# A nanobody against a DUF424 family protein

The target is a DUF424 family protein from Candidatus Aenigmatarchaeota archaeon.

Target sequence: MRAQQPNPSDPKKFWCKVYQTKHEVVAAICDEDVLGRTLEDEKFKLTVNRSFYGGLLIGERVALKIMQKVTIGNLMGEHIVEVALRGGFITRENLIFIDGVPHAQFAKLNQR

Starting nanobody, numbered sequentially along the chain: EVQLVESGGGLVQAGGSLRLSCVASGITIEDNVLAWYRQPPGNERDWVATIEGSDIFYADSVKGRFTVSRDNAKNTLYLQMNSLEPEDTATYYCWDLETQIWGQGTLVTVSS

A model of the two together, with the target as the first chain:
């Protein structure tokens, strides 16, 4: 019988939307439970926009594959940021925290 | 060269069922990340479901009513839609993540 509550070993899911322009491929990826939240602390108030991140749900393996292929990654959430750190796409210096939620971006050199 | 062709749409009464098919060529359904989307009249496309290997993710609005499956021998993705509601009226598209290719869509109309 499957458990209804998440546990540490359950696969994490991410919202992902990919934008392709002439010169850039951008992936907007956030943790499943972060989409649509309003994040507010003493300095900032923002909403994790469904229009920007809300494409489709994917698993970690596909998120890594996407981050390998894109030129820019925009990442919101504890779990996707951890995935990107392990994959070497970002460093700790790239992180900002909003209402305790980490956010990071990476950009790769585009070769023509 | 890569094509996705949806079929099985039609007119159905509320509470009814319908099964959509998406036949792929130029890619292998088993090896790719595929999704179903729908576009209600006058609205933007909305994500319905993702199939990623053996994992299937559903939008909350269809969870428990819609089921995704595939037949690898026929290279075909299916969407079984049960307990249809008028709000399910839309053109349904299948989509492949890696190629970013859309099918032409198949219209589902649910009458009350």
């Amino acid at each position: 019988m499957r458990a209804q509550q998440p546990n540490p070993s359950d696969p994490k899911k991410f919202w992902c939307k990919v934008y392709q322009t002439k010169h850039e491929v951008v992936a907007a990826i956030c943790d499943e439970d972060v989409l649509g939240r309003t994040l507010e602390d003493e300095k900032f108030k923002l909403t994790v926009n469904r229009s920007f991140y809300g494409g489709l749900l994917i698993g970690e393996r596909v998120a890594l594959k996407i981050m390998q292929k894109v030129t820019i990654g925009n990442l919101m959430g504890e779990h996707i940021v951890e995935v990107a750190l392990r994959g070497g796409f970002i460093t700790r210096e790239n992180l900002i925290f909003i209402d305790g939620v980490p956010h990071a971006q990476f950009a790769k050199l585009n070769q023509r | 060269e890569v094509q996705l062709v949806e079929s099985g749409g039609g007119l159905v009464q509320a509470g009814g069922s319908l099964r959509l098919s998406c036949v792929a060529s130029g890619i292998t359904i088993e090896d790719n990340v595929l999704a179903w989307y729908r576009q209600p009249p006058g609205n933007e496309r909305d994500w319905v479901a993702t199939i990623e290997g053996s994992d299937i993710f559903y939008a909350d609005s269809v969870k428990g009513r819609f089921t995704v499956s595939r037949d690898n021998a026929k290279n075909t993705l299916y969407l079984q839609m049960n307990s249809l509601e008028p709000e399910d009226t839309a053109t349904y598209y299948c989509w492949d993540l890696e190629t970013q290719i859309w099918g032409q869509g198949t219209l589902v109309t649910v009458s009350s």

All structures and binding outcomes here are computed predictions, and none comes from an assay.

## The CDRs at the target's helical face and strands

Would ordering A35H give us a better binder? No, a far worse one is predicted. The binder's A35, in CDR1, only grazes the target's L56, and with histidine the mutant finds no reliable placement. There may be too little room for a ring.

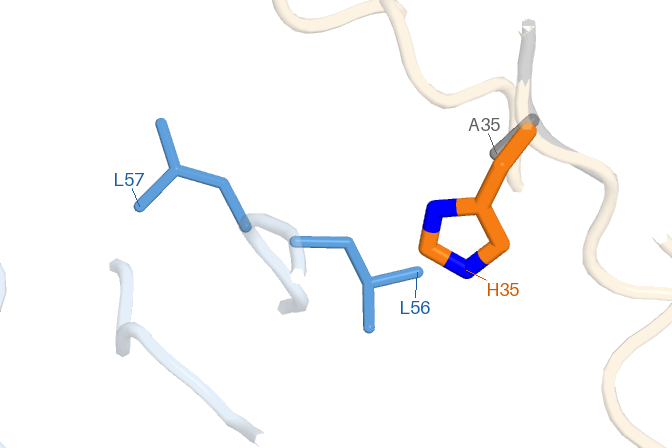
A35H laid onto the baseline's pose near target L56 and L57, with the old side chain gray, the new one orange and target residues blue. Throughout, dashed lines are the polar contacts of just the one model drawn; the description keeps to bonds found in a majority of the models.

Does E52R+L97V reduce the binder's affinity? Yes, the predicted drop is large, and no convincing pose remains. In the baseline, CDR2's E52 hydrogen-bonds to the backbone of target G59 and lies against V62, while CDR3's L97 rests on target I66. Arginine may be repelled by this lysine- and arginine-rich face, but the swaps are not separated here.

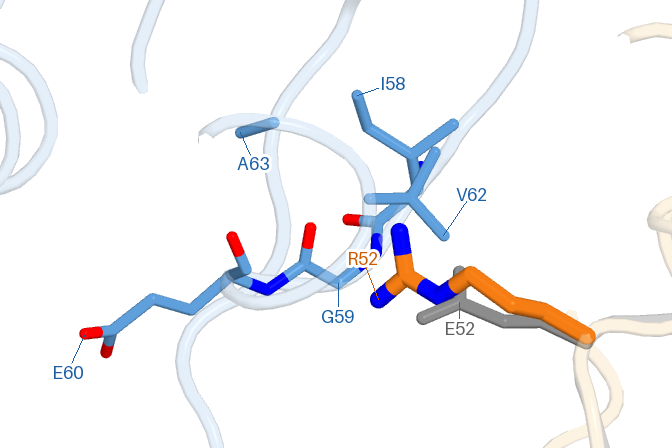
E52R laid onto the baseline's pose, with target I58, G59, E60, V62 and A63.

How does T50W+E98Y rate as a modification? Very harmful, by prediction. The binder's T50 hydrogen-bonds to the backbone of target L57, and its E98 forms salt bridges with target K65 and K69. The mutant cannot be placed with confidence, perhaps because of tryptophan's bulk, the missing negative charge, or both.

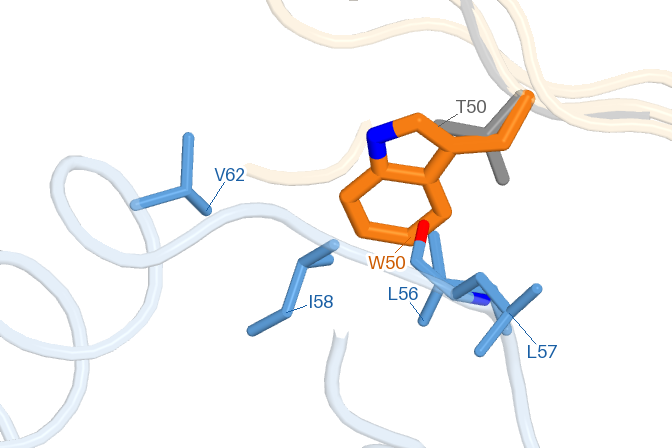
T50W laid onto the baseline's pose, with target L56, L57, I58 and V62.

Is V33T+L97R a downgrade from the baseline? Yes, a large predicted downgrade. The binder's V33, in CDR1, and L97 cover the target's hydrophobic V62 and I66, and the mutant has no dependable pose. A positive charge beside I66 and the neighboring lysines is a plausible cause.

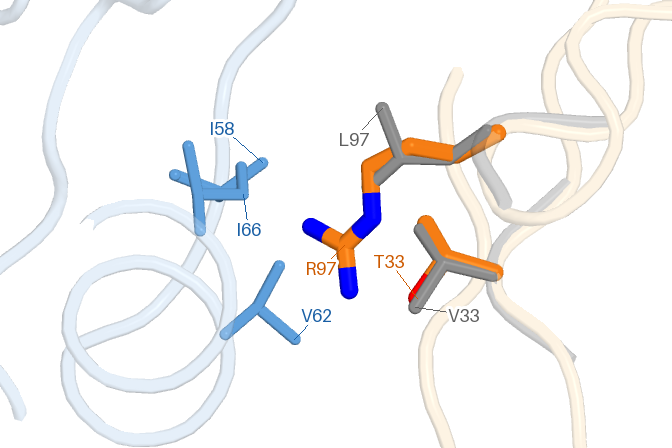
V33T+L97R laid onto the baseline's pose, with target I58, V62 and I66.

Does V33F+L97M make the binder stickier? No, it is predicted to be far less sticky. Both side chains facing target V62 and I66 stay hydrophobic, yet the docking becomes uncertain. Shape probably matters too: phenylalanine is much bulkier than valine, and methionine lacks leucine's branch.

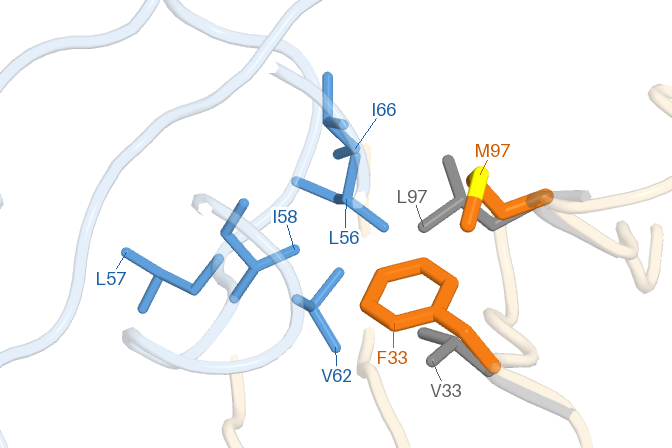
V33F+L97M laid onto the baseline's pose, with target L56, L57, I58, V62 and I66.

## CDR2, CDR3 and the surrounding contacts

What is the likely effect of F57M+Q100F? A predicted gain in binding, so this mutant becomes the baseline. In CDR2, M57 covers target K13, L57 and I58, as phenylalanine did. In CDR3, Q100 merely brushed target V18, whereas F100 nestles against V18, Q20, V25, K69 and V70.

The binder's W95 also reaches target V18 and its E44 pairs with target K17, while its T50 and E52 lose their hydrogen bonds to the target's backbone. Covering a largely hydrophobic patch with a ring could explain the gain, though neither swap is tested alone.

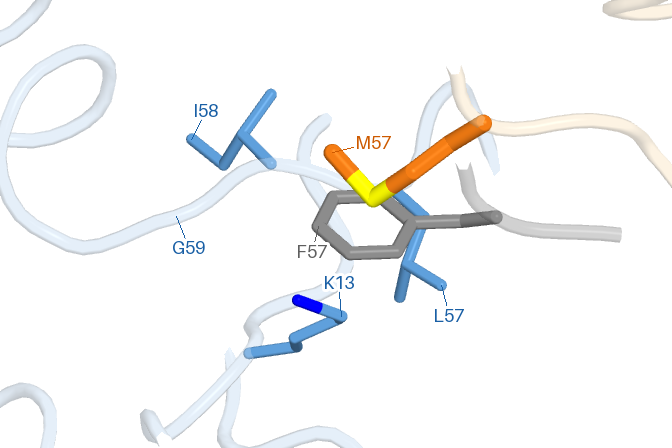
F57M beside target K13, L57, I58 and G59.

Would ordering V33T give us a better binder? No, an equivalent one is predicted, and the baseline stays. Threonine has nearly valine's shape and sits against target V62 just as valine does. This tolerance points to L97R as the trouble in V33T+L97R, although the baseline has since changed.

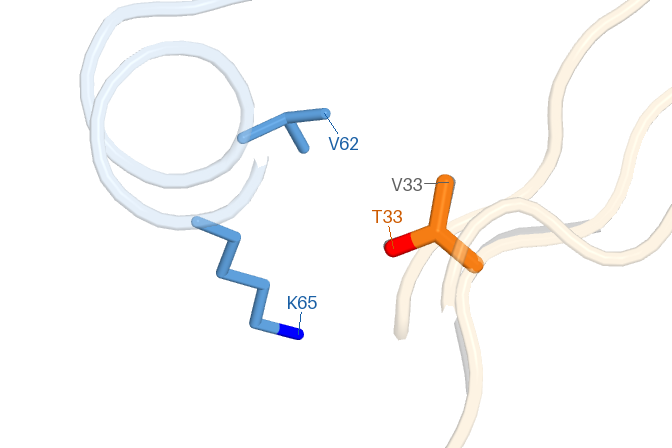
V33T beside target V62 and K65.

Does M57H+F100Q reduce affinity? Yes, it lowers predicted affinity. H57 keeps methionine's contacts with target K13, L57 and I58, but Q100 only skims target V18 and Q20. The binder's T50 regains its hydrogen bond, while its E44 and W95 let go of target K17 and V18, and binder K63 comes near the like-charged target K13. Losing the ring's packing probably contributes.

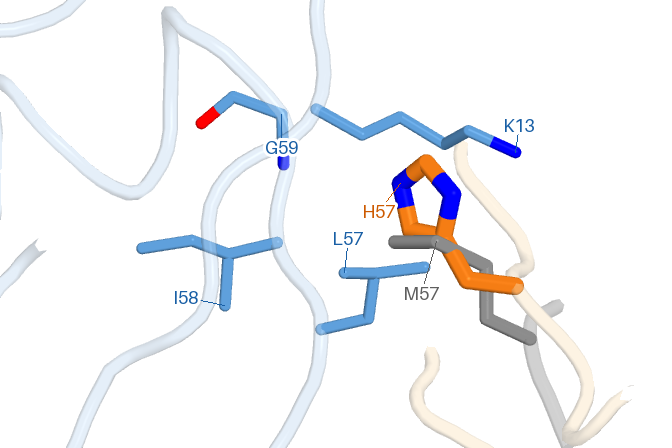
M57H beside target K13, L57, I58 and G59.

How does E98D rate? Beneficial, by prediction, and it enters the baseline. The binder's E98 formed salt bridges with target K65 and K69. D98 keeps the bridge to K65, lies against both lysines and makes a backbone hydrogen bond with K69, while binder V33 also reaches K65. The shorter acid seems to allow a closer fit without giving up the charge.

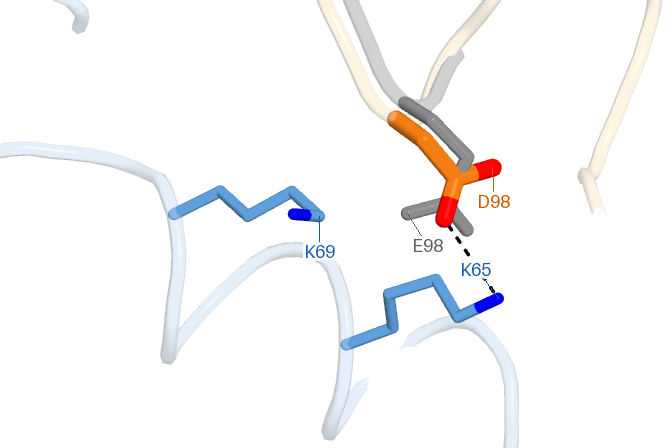
E98D beside target K65 and K69.

Is D98G+F100L a downgrade? Yes, a steep one in the predictions. Glycine gives up the salt bridge to target K65 and hardly reaches K69. Leucine holds target Q20 and V25 but loses V18, K69 and V70. Both smaller residues leave CDR3 with less grip, so either may be responsible.

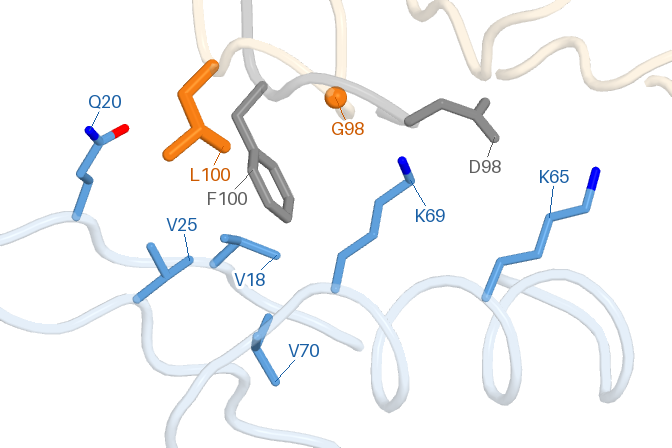
D98G+F100L beside target V18, Q20, V25, K65, K69 and V70.

Does W95L+L97I make the binder stickier? No, it is expected to be much less sticky. In CDR3, W95 rested on target V18, but L95 has no lasting contact with the target. I97 still meets target I66, so losing tryptophan's broad ring is the likelier cause.

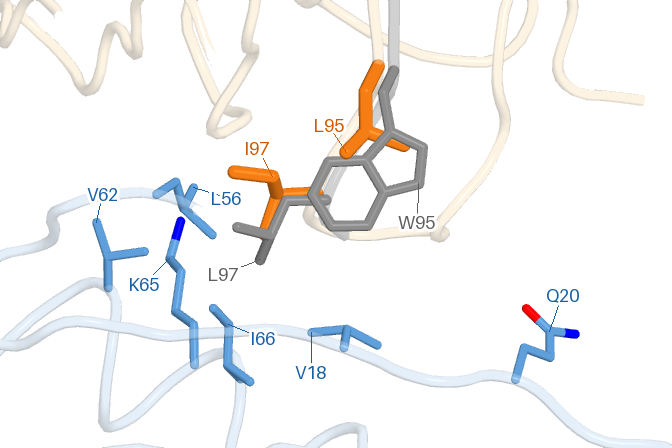
W95L+L97I beside target V18, Q20, L56, V62, K65 and I66.

What is the likely effect of V33E+F100Q? A large predicted loss, with no trustworthy pose. The binder's V33 lay against target V62 and K65, and its F100 covered the patch around target V18 and V25. A charge against V62 may be costly, and the ring's packing is given up at the same time.

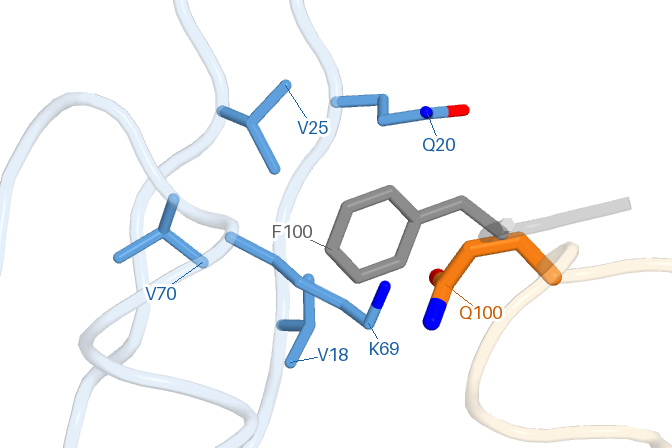
F100Q beside target V18, Q20, V25, K69 and V70.

Would ordering M57Y+D98E give us a better binder? No, the prediction is far worse. Y57 keeps target K13 and L57 but loses I58. E98 retains the salt bridge to target K65 without aspartate's close packing or its hydrogen bond to K69. Returning to glutamate undoes an earlier gain, and tyrosine may add to the cost.

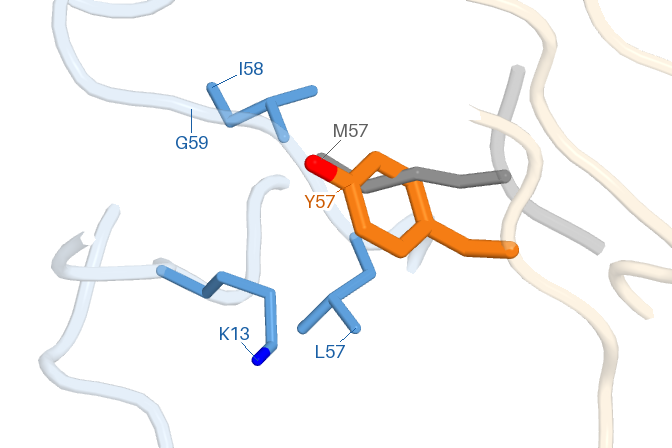
M57Y beside target K13, L57, I58 and G59.

Does M57W reduce affinity? Yes, predicted affinity falls sharply. Tryptophan touches only target K13, losing L57 and I58, and modest new contacts from binder W47, T50 and W95 do not compensate. Phenylalanine, histidine and methionine all reach I58, so the larger tyrosine and tryptophan may not fit here.

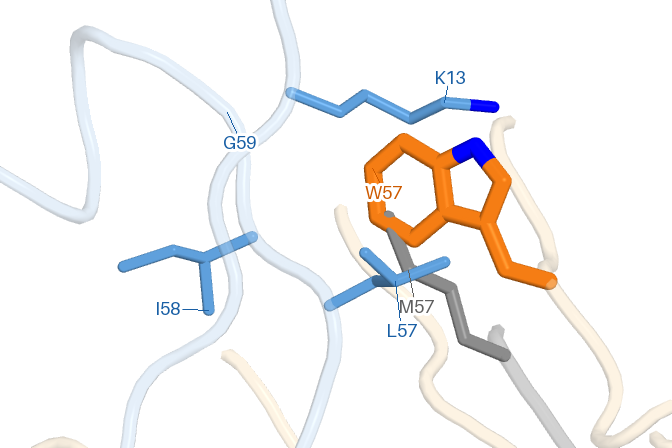
M57W beside target K13, L57, I58 and G59.

## Around the target's R61, V62 and K65

How does V33T+E52D rate? Beneficial in the predictions, and both swaps join the baseline. Binder T33 stays on target V62 and turns valine's simple contact with K65 into a hydrogen bond. Binder E52 had come to pair with target R61; D52 pairs with both R61 and K65 and still touches V62. V33T alone was neutral on an earlier baseline, so the gain probably comes from aspartate or from the combination.

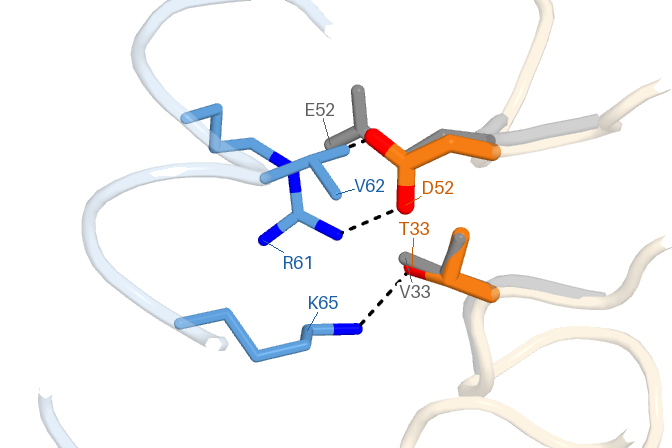
V33T+E52D beside target R61, V62 and K65.

Is L97V a downgrade? No, it is predicted to be a lateral move, and the baseline keeps leucine. Valine holds target I66 but loses V62 and K65, and binder D52 loses its bridge to K65. The contacts do not explain why this costs so little. The result does cast suspicion on arginine in the earlier E52R+L97V.

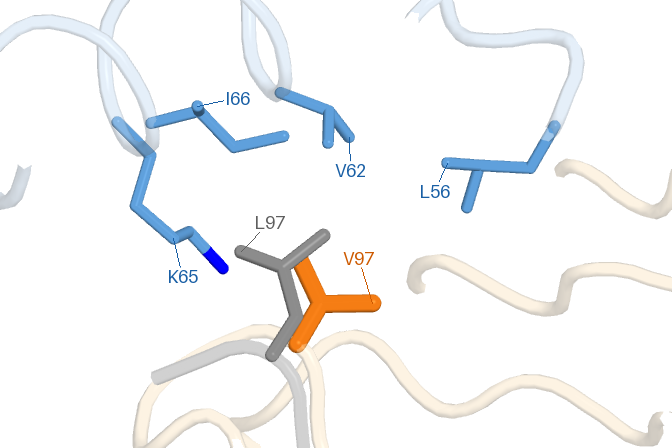
L97V beside target L56, V62, K65 and I66.

Does D98Y+F100S make the binder stickier? No, it is modelled as far less sticky. The pose shifts: Y98 touches target K69 and makes a backbone hydrogen bond with Q20 but leaves K65, while S100 scarcely meets target V18 and Q20. Binder T33 and W95 lose contacts too. New CDR2 bonds to target L57 and R61 apparently cannot replace CDR3's acid and ring.

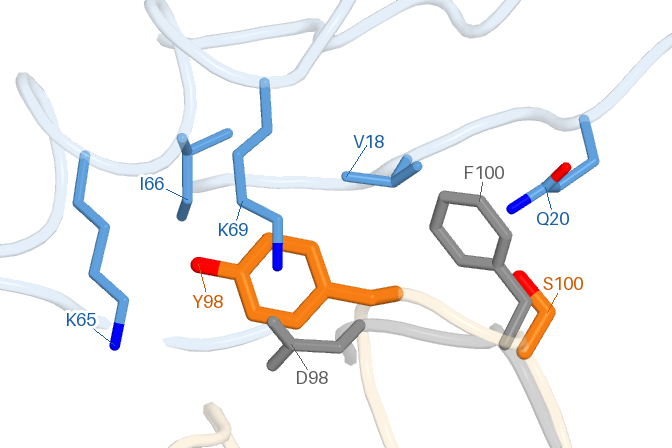
D98Y+F100S with the old binder laid onto the new pose, beside target V18, Q20, K65, I66 and K69.

What is the likely effect of D52F? A predicted loss in binding. Phenylalanine lies against target R61, V62 and K65 but cannot form aspartate's salt bridges, and binder L97 comes away from target V62, K65 and I66. This spot seems to reward charge pairing over bulk.

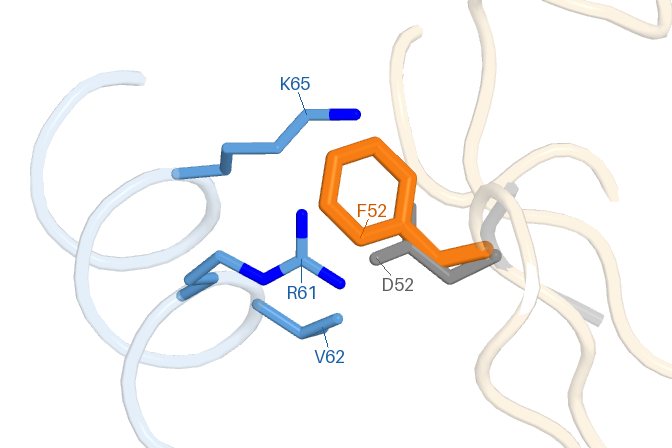
D52F beside target R61, V62 and K65.

## The whole interface

The best design carries V33T+E52D+F57M+E98D+Q100F. It is predicted to bind far better than the start, with a confidently modelled interface.

Final sequence: EVQLVESGGGLVQAGGSLRLSCVASGITIEDNTLAWYRQPPGNERDWVATIDGSDIMYADSVKGRFTVSRDNAKNTLYLQMNSLEPEDTATYYCWDLDTFIWGQGTLVTVSS

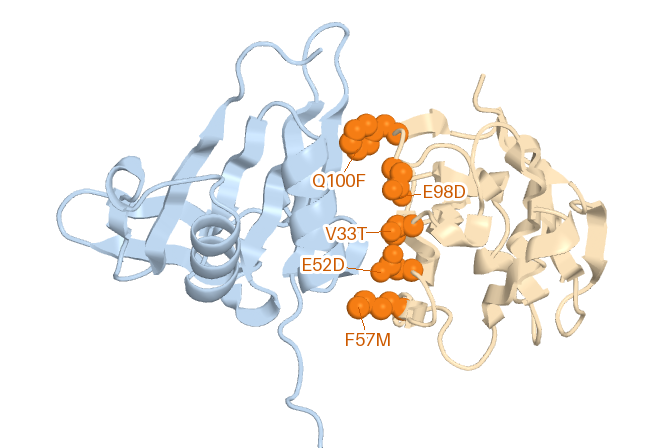
The final complex, with the target pale blue, the binder pale orange and the side chains that differ from the start as orange spheres.

On the target's helical face, the predictions favor short acids: binder D52 against R61 and K65, and binder D98 against K65 and K69. Nearby, they favor threonine or valine at binder position 33 on target V62, and leucine or valine at position 97 on target I66.

On the strands, they favor binder F100 over target V18, Q20 and V25, and binder W95 on V18 and L56. The binder's M57 fits against target K13, L57 and I58. Its framework W47, never varied, covers target W15, L56 and L57.

Among single swaps, the predictions disfavor histidine at binder position 35, phenylalanine at 52 and tryptophan at 57. Paired swaps suggest, less firmly, avoiding arginine at 52 or 97, bulk at 33 or 50, charge at 33, removal of the acid at 98, and smaller residues in place of the rings at 95 and 100.